Scientist: A glycine just beyond the end of a helix stands out at this site, since it offers a binder nothing but backbone. The target is an FtsK gamma domain-containing protein from Pseudomonadota, and the binder is a nanobody.

The target sequence is: MNDPLYDRAVEVVISTRRASISAVQRHLHIGYNRAARLIEQMEKTGLVSSMGANGNRQVLLPDQSEK

The starting nanobody is: QVQLVETGGGLVQPGGSLRLSCTASGFSISQAYLRWVRQAPGKGLEWLSGIRGSSGEATYADSVKGRFTISRDNAKNTLYLQMNSLQPDDTAVYFCAAIESRSGGSSSRSLFDHYWGQGTQVTVSS

Computed backbone of the complex, before any changes:
Amino acid sequence: MNDPLYDRAVEVVISTRRASISAVQRHLHIGYNRAARLIEQMEKTGLVSSMGANGNRQVLLPDQSEK
Amino acid sequence: QVQLVETGGGLVQPGGSLRLSCTASGFSISQAYLRWVRQAPGKGLEWLSGIRGSSGEATYADSVKGRFTISRDNAKNTLYLQMNSLQPDDTAVYFCAAIESRSGGSSSRSLFDHYWGQGTQVTVSS
């Protein structure tokens, strides 16, 4: 079951190039648990990486500025 | 009109190999980010590998690194997954997926279109 904000969360990650729960929270004005589930869904489907040793995730999605 | 069609699944013995194919129609994979994702019985989705259609740059989940190789052929509009050293816990439905940018999509307001295939079954058993 997909959250109706999933596509908007993907847009936040692409535009900011940040795969962080706080970025999704701030841009979509949603709570931590909902933002965390959206990020987890992106990870499970290969749009962002799992959390690395430094606590960061990589954005695997294409860069919109690429031509 | 957009379609992703996976082929190449089947029954294979432990230690065996399979190559999956995913043929796209209705869009060009050269402008997309492409992925393989699997779902084992009773489990959630697991991302395996992704590739940028334009550059061929590939990434892998740790669970398959060294055993699986993603590739694509832009001229054939086809994504591939070579799977070696298969084990019973690799048994799953394997999906190809694509995301590409979309300008002017007013109905969803999304800048991207998400496409999924129907999946192909891979069973690893003696």

Colleague: All structures and binding outcomes here are computed predictions, with no laboratory measurement behind them. Numbering runs sequentially along each chain, rather than by an antibody scheme.

Scientist: What happens with Y33I/S54N, in the binder's CDR1 and CDR2?

Colleague: The starting design, our reference until something surpasses it, has no reliable placement on the target, so neither old residue has assignable contacts. The variant is a poorer predicted binder. It too lacks a reliable placement, leaving no contacts to explain the result.

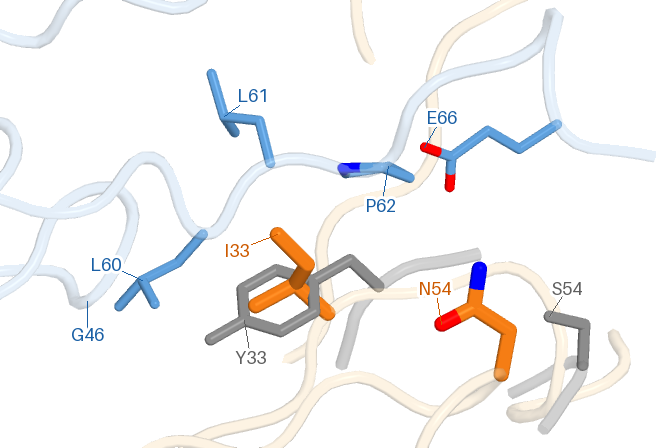
Y33I/S54N near target G46, L60, L61, P62 and E66, with old side chains gray, new ones orange and target residues blue. These views use one predicted model apiece and draw its polar contacts as dashes; a bond that most other predictions lack is treated as absent in the text.

Scientist: And R35V/S110K, in CDR1 and CDR3?

Colleague: Again the old residues have no known partners. These replacements are predicted to weaken binding, and the docking stays too uncertain to say why.

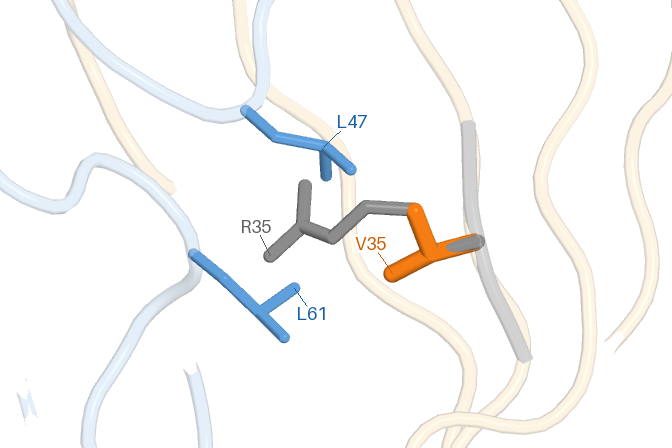
R35V near target L47 and L61, with the old binder overlaid on the new pose.

Scientist: What about S110P alone?

Colleague: It replaces that same unplaced CDR3 serine. The modelled interface improves, and this becomes the reference. The nanobody now has a definite position, with P110 against target E11, I14, S15 and Q64. Proline restricts the backbone and offers a nonpolar ring, so it may hold the loop in a shape that suits the target helix.

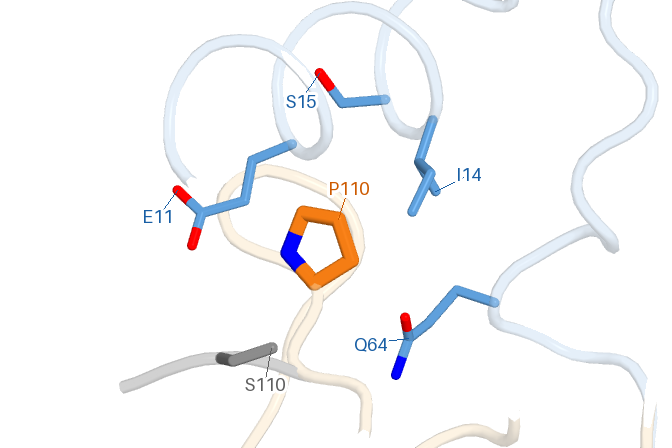
S110P near target E11, I14, S15 and Q64, with the old binder overlaid on the new pose.

Scientist: How does I99F/S101N/S108Q fare?

Colleague: All lie in CDR3. I99 rests on target L61, while S101 and S108 only graze target Q64 and S15, respectively. The variant is a much better predicted binder, and all three replacements carry forward. F99 spans target I14, L61 and P62. N101 hydrogen-bonds to the backbone of target P62 and D63 and lies against Q64, while Q108 brushes target R8. The aromatic ring plausibly bridges helix and loop while the asparagine amide secures that loop, but their contributions cannot be separated.

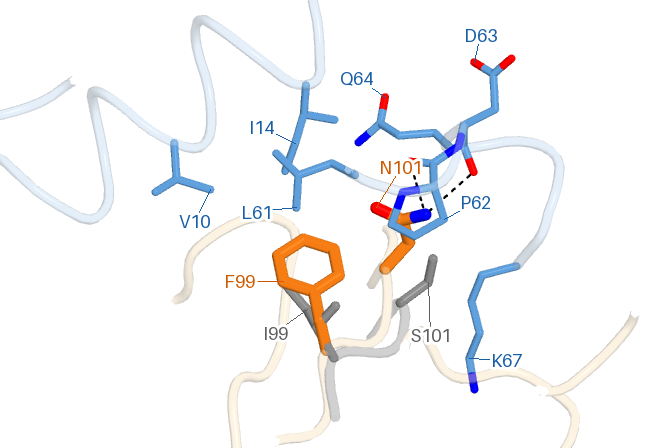
I99F and S101N among target V10, I14, L61, P62, D63, Q64 and K67.

Scientist: What does R35K/S107E/L111S do?

Colleague: Binder R35 hydrogen-bonds to the backbone of target T45 and lies against G46 and L47. In CDR3, the backbones of S107 and L111 hydrogen-bond to target R8 and E11, respectively, and L111 also leans on E11. The modelled interface deteriorates sharply, with no dependable pose left. Lysine keeps the charge but lacks arginine's flat, hydrogen-bonding tip, which may matter, though the other replacements cloud the cause.

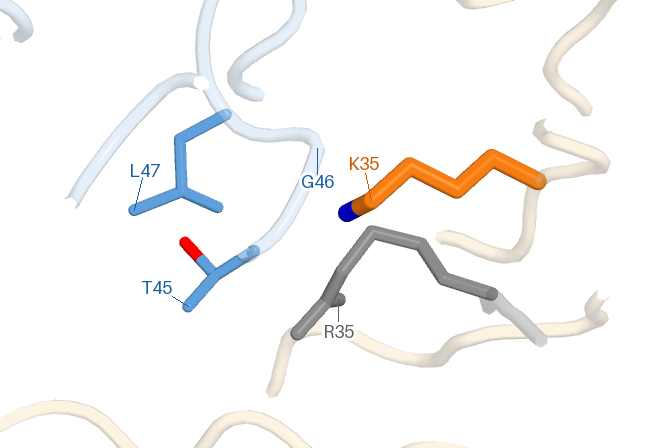
R35K beside target T45, G46 and L47.

Scientist: And N101R/F112Y, both in CDR3?

Colleague: N101 holds the target backbone at P62 and D63, and F112 sits on the target helix at D7, V10, E11 and I14. The pair is predicted to weaken binding greatly, and the placement becomes uncertain. Arginine may be too long for the amide's bonds, or tyrosine's hydroxyl may fit badly against the helix.

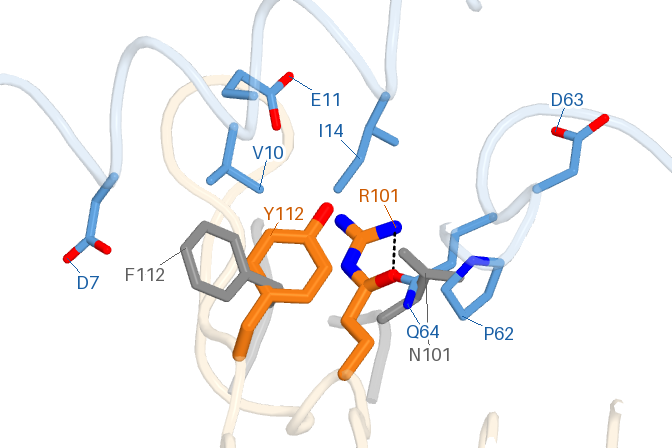
N101R/F112Y with target D7, V10, E11, I14, P62, D63 and Q64.

Scientist: What comes of E100P/N101R/S106R?

Colleague: In CDR3, E100 has no consistent partner, N101 makes those bonds to the target loop, and the S106 backbone hydrogen-bonds to target R8. This is a far poorer predicted binder, without a trustworthy pose. N101R is again a suspect, but proline could also distort the loop next to binder F99.

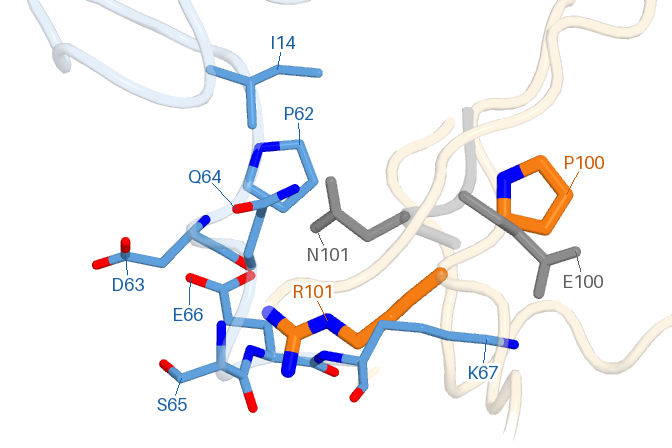
E100P and N101R near target I14 and P62 through K67, with the variant overlaid on the earlier pose.

Scientist: How about F99L/P110R?

Colleague: F99 bridges target I14, L61 and P62, and P110 currently touches target E11. The modelled interface deteriorates greatly. L99 reaches only L61, while R110 forms a salt bridge with target D7. Elsewhere, binder Y33 loses its packing against target L60, and binder R52 and N101 lose their bonds to the backbone of target L60 and D63. A new charge pair apparently cannot make up for a looser hold on the target loop.

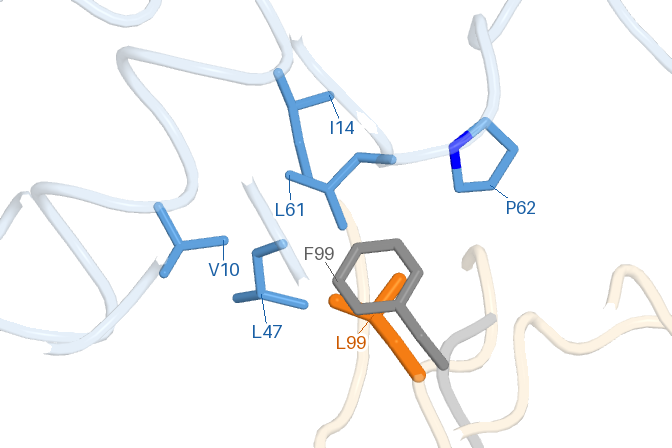
F99L among target V10, I14, L47, L61 and P62.

Scientist: What about R35V/R109L/F112M?

Colleague: R35 bonds to the target's T45 backbone, R109 in CDR3 has no steady partner, and F112 covers the target helix. Predicted binding is much weaker, and no clear docking emerges. Valine cannot supply arginine's side-chain hydrogen bond and methionine lacks a flat ring, so either loss could contribute.

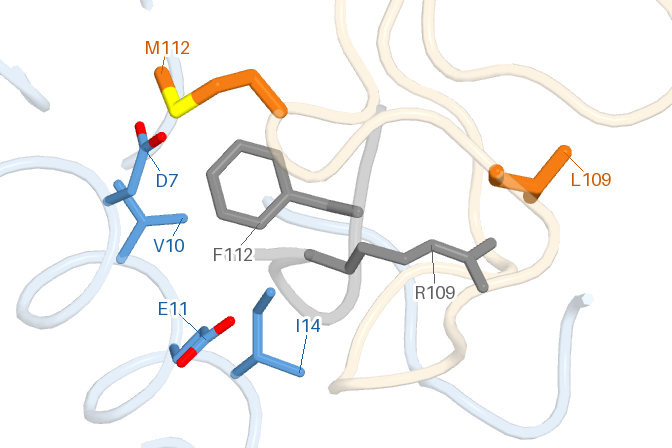
R109L and F112M with target D7, V10, E11 and I14, the variant overlaid on the earlier pose.

Scientist: And F112I by itself?

Colleague: The phenylalanine contacts target D7, V10, E11 and I14. Isoleucine makes a far poorer predicted binder, with no settled position. Being hydrophobic seems insufficient here, as a short, branched side chain probably cannot cover the helix as the ring does.

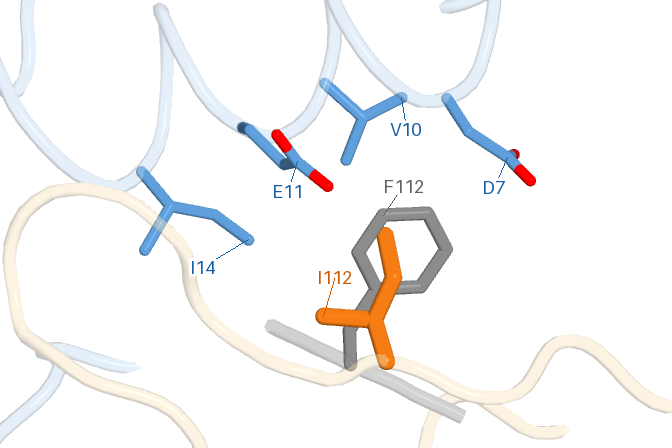
F112I against target D7, V10, E11 and I14.

Scientist: What does R35L do alone?

Colleague: The arginine bonds to target T45 and rests against G46 and L47. Replacing it is predicted to weaken binding severely, leaving the pose unresolved. Leucine's side chain cannot donate a hydrogen bond to the target backbone. Together with the lysine and valine variants, this suggests that arginine's reach and polar tip both matter.

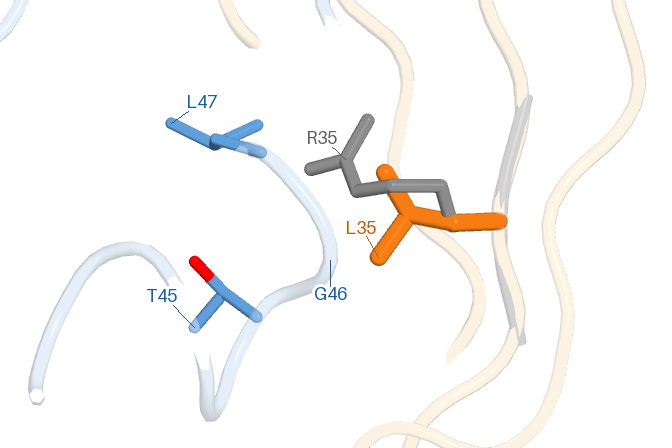
R35L near target T45, G46 and L47, with the variant overlaid on the earlier pose.

Scientist: And R102P?

Colleague: This CDR3 arginine only skims target Q64. The modelled interface deteriorates markedly, and the nanobody loses its defined placement. So faint a contact does not explain that. Proline may force an unsuitable backbone shape next to binder N101.

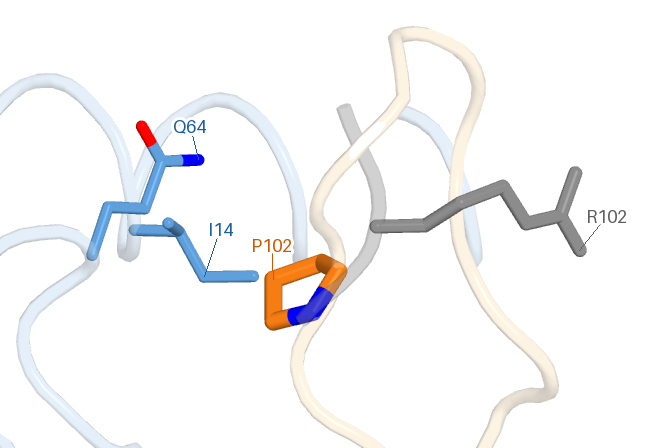
R102P near target I14 and Q64.

Scientist: What happens with S54R?

Colleague: S54, in CDR2, has no lasting contact with the target. The replacement is predicted to strengthen binding and joins the reference. R54 lies against target E66 and K67, although binder R52 stops packing against target P62 and N101 loses its bond to target D63. The longer side chain probably helps by reaching the target's tail. Its charge may suit E66, but no salt bridge appears.

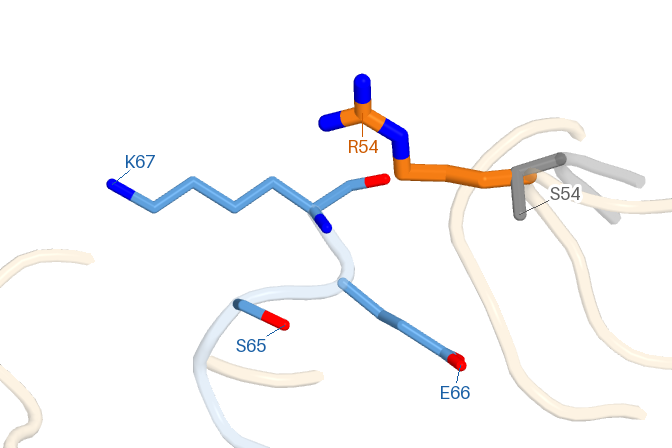
S54R beside target S65, E66 and K67.

Scientist: How does Y33W fare?

Colleague: Y33, in CDR1, hydrogen-bonds to the backbone of target G46, the glycine you mention, and rests on L60 and P62. The variant is a much poorer predicted binder and cannot be placed reliably. Tryptophan is bulkier and lacks the hydroxyl, so it probably cannot combine packing and hydrogen bonding in the same way.

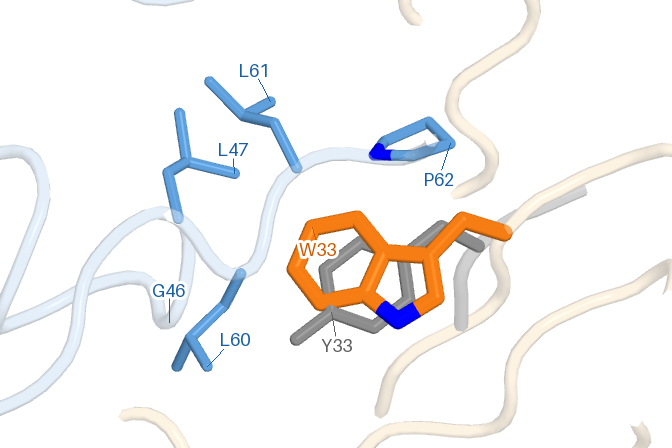
Y33W near target G46, L47, L60, L61 and P62.

Scientist: And Y33W/A58T/G105P?

Colleague: Y33 has those same contacts, A58 in CDR2 has no regular partner, and G105 in CDR3 grazes target Q64. The modelled interface deteriorates substantially. Here a pose survives, with W33 touching target G46, L47, L60, L61 and P62 but lacking the G46 hydrogen bond. T58 and P105 make no steady contact.

Binder N101 gains a bond to the target's Q64 backbone, and binder P110 and H114 gain packing against target S15 and V10, respectively. However, binder W47 leaves target L60, and H114 loses its hydrogen bond to target D7. Touching more residues seemingly does not compensate for the particular interactions lost.

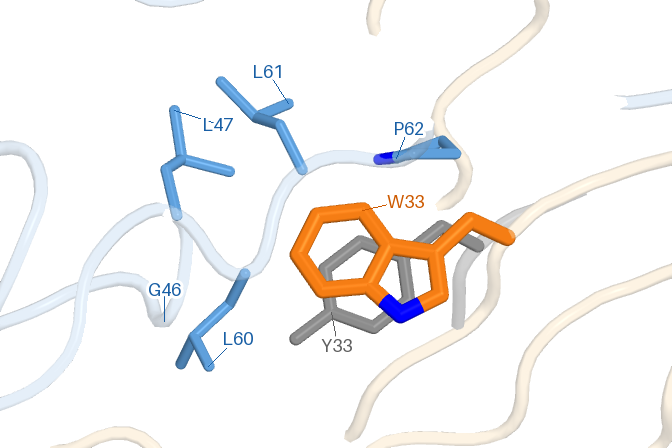
Y33W with target G46, L47 and L60 through P62.

Scientist: What about Y33W/A58T/F112Y?

Colleague: Y33 engages target G46, L60 and P62, A58 has no steady partner, and F112 lies on the target helix. This combination is predicted to weaken binding greatly, and it yields no credible pose. Y33W alone does similar damage, so the effect of tyrosine at binder position 112 remains uncertain.

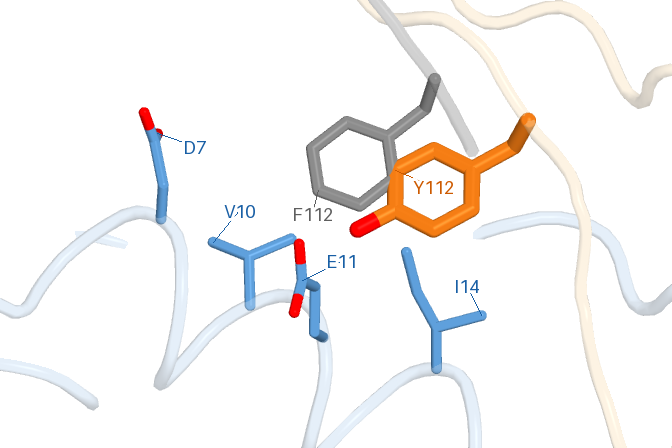
F112Y beside target D7, V10, E11 and I14.

Scientist: And Q31S/L111S?

Colleague: Q31, in CDR1, rests against target K67, while L111 in the present reference only brushes target Q64. The variant is a better predicted binder and becomes the reference. S31 just grazes K67, and S111 keeps the faint Q64 contact, so the contacts do not explain the gain. Small polar residues may suit these peripheral positions, but neither replacement can be credited alone. L111S also occurs in the much poorer R35K/S107E/L111S, where its companions or the different reference may account for the contrast.

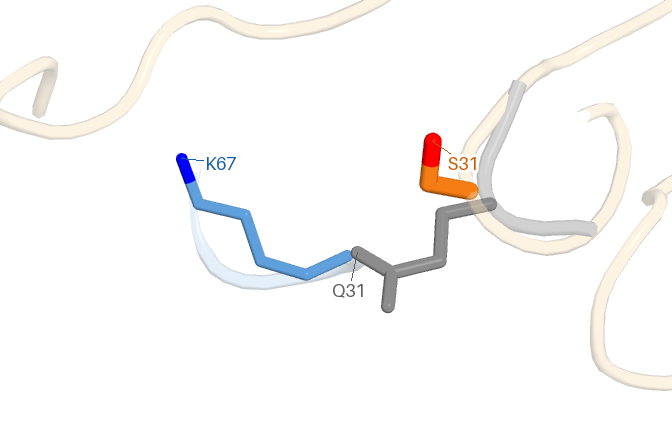
Q31S near target K67.

Scientist: Which design comes out best overall?

Colleague: The one carrying Q31S/S54R/I99F/S101N/S108Q/S110P/L111S. It is a far better predicted binder than the start, with a confidently modelled interface.

Its sequence is: QVQLVETGGGLVQPGGSLRLSCTASGFSISSAYLRWVRQAPGKGLEWLSGIRGRSGEATYADSVKGRFTISRDNAKNTLYLQMNSLQPDDTAVYFCAAFENRSGGSSQRPSFDHYWGQGTQVTVSS

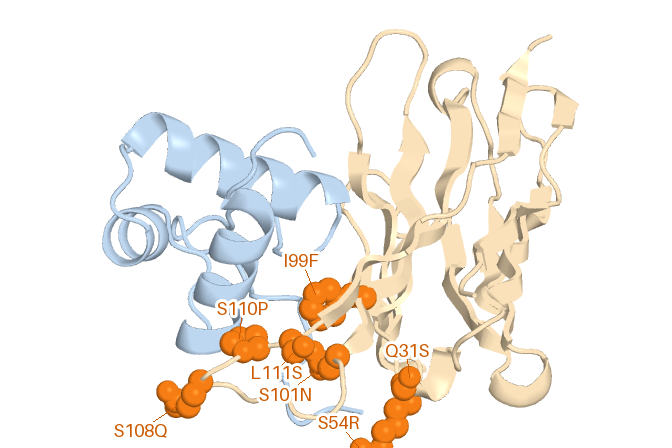
The whole final complex, with the target pale blue, the binder pale orange and side chains that differ from the start as orange spheres.

Scientist: So what does this target want from a binder?

Colleague: The predictions favor nonpolar rings against the target helix: binder F112 over D7, V10, E11 and I14, P110 alongside, and F99 linking target I14 to L61 and P62. Binder H114 adds a hydrogen bond to target D7.

They also favor side chains that hydrogen-bond to exposed target backbone: binder Y33 to G46, R35 to T45, and R52 to L60. R52 also forms a salt bridge with target E66, and N101 bonds to target Q64. In the binder framework, V37, W47 and W116 gather on target T45, with W47 pairing backbone to backbone with target K44. At the edges, the predictions favor serines at binder positions 31 and 111 together, and arginine at 54, although it is not among the final design's main contacts.

The clearest things to avoid, by these predictions, are leucine at binder position 35, isoleucine at 112, tryptophan at 33 and proline at 102. Shrinking F99 or putting arginine at 101 also looks unfavorable, though that evidence comes only from combined replacements.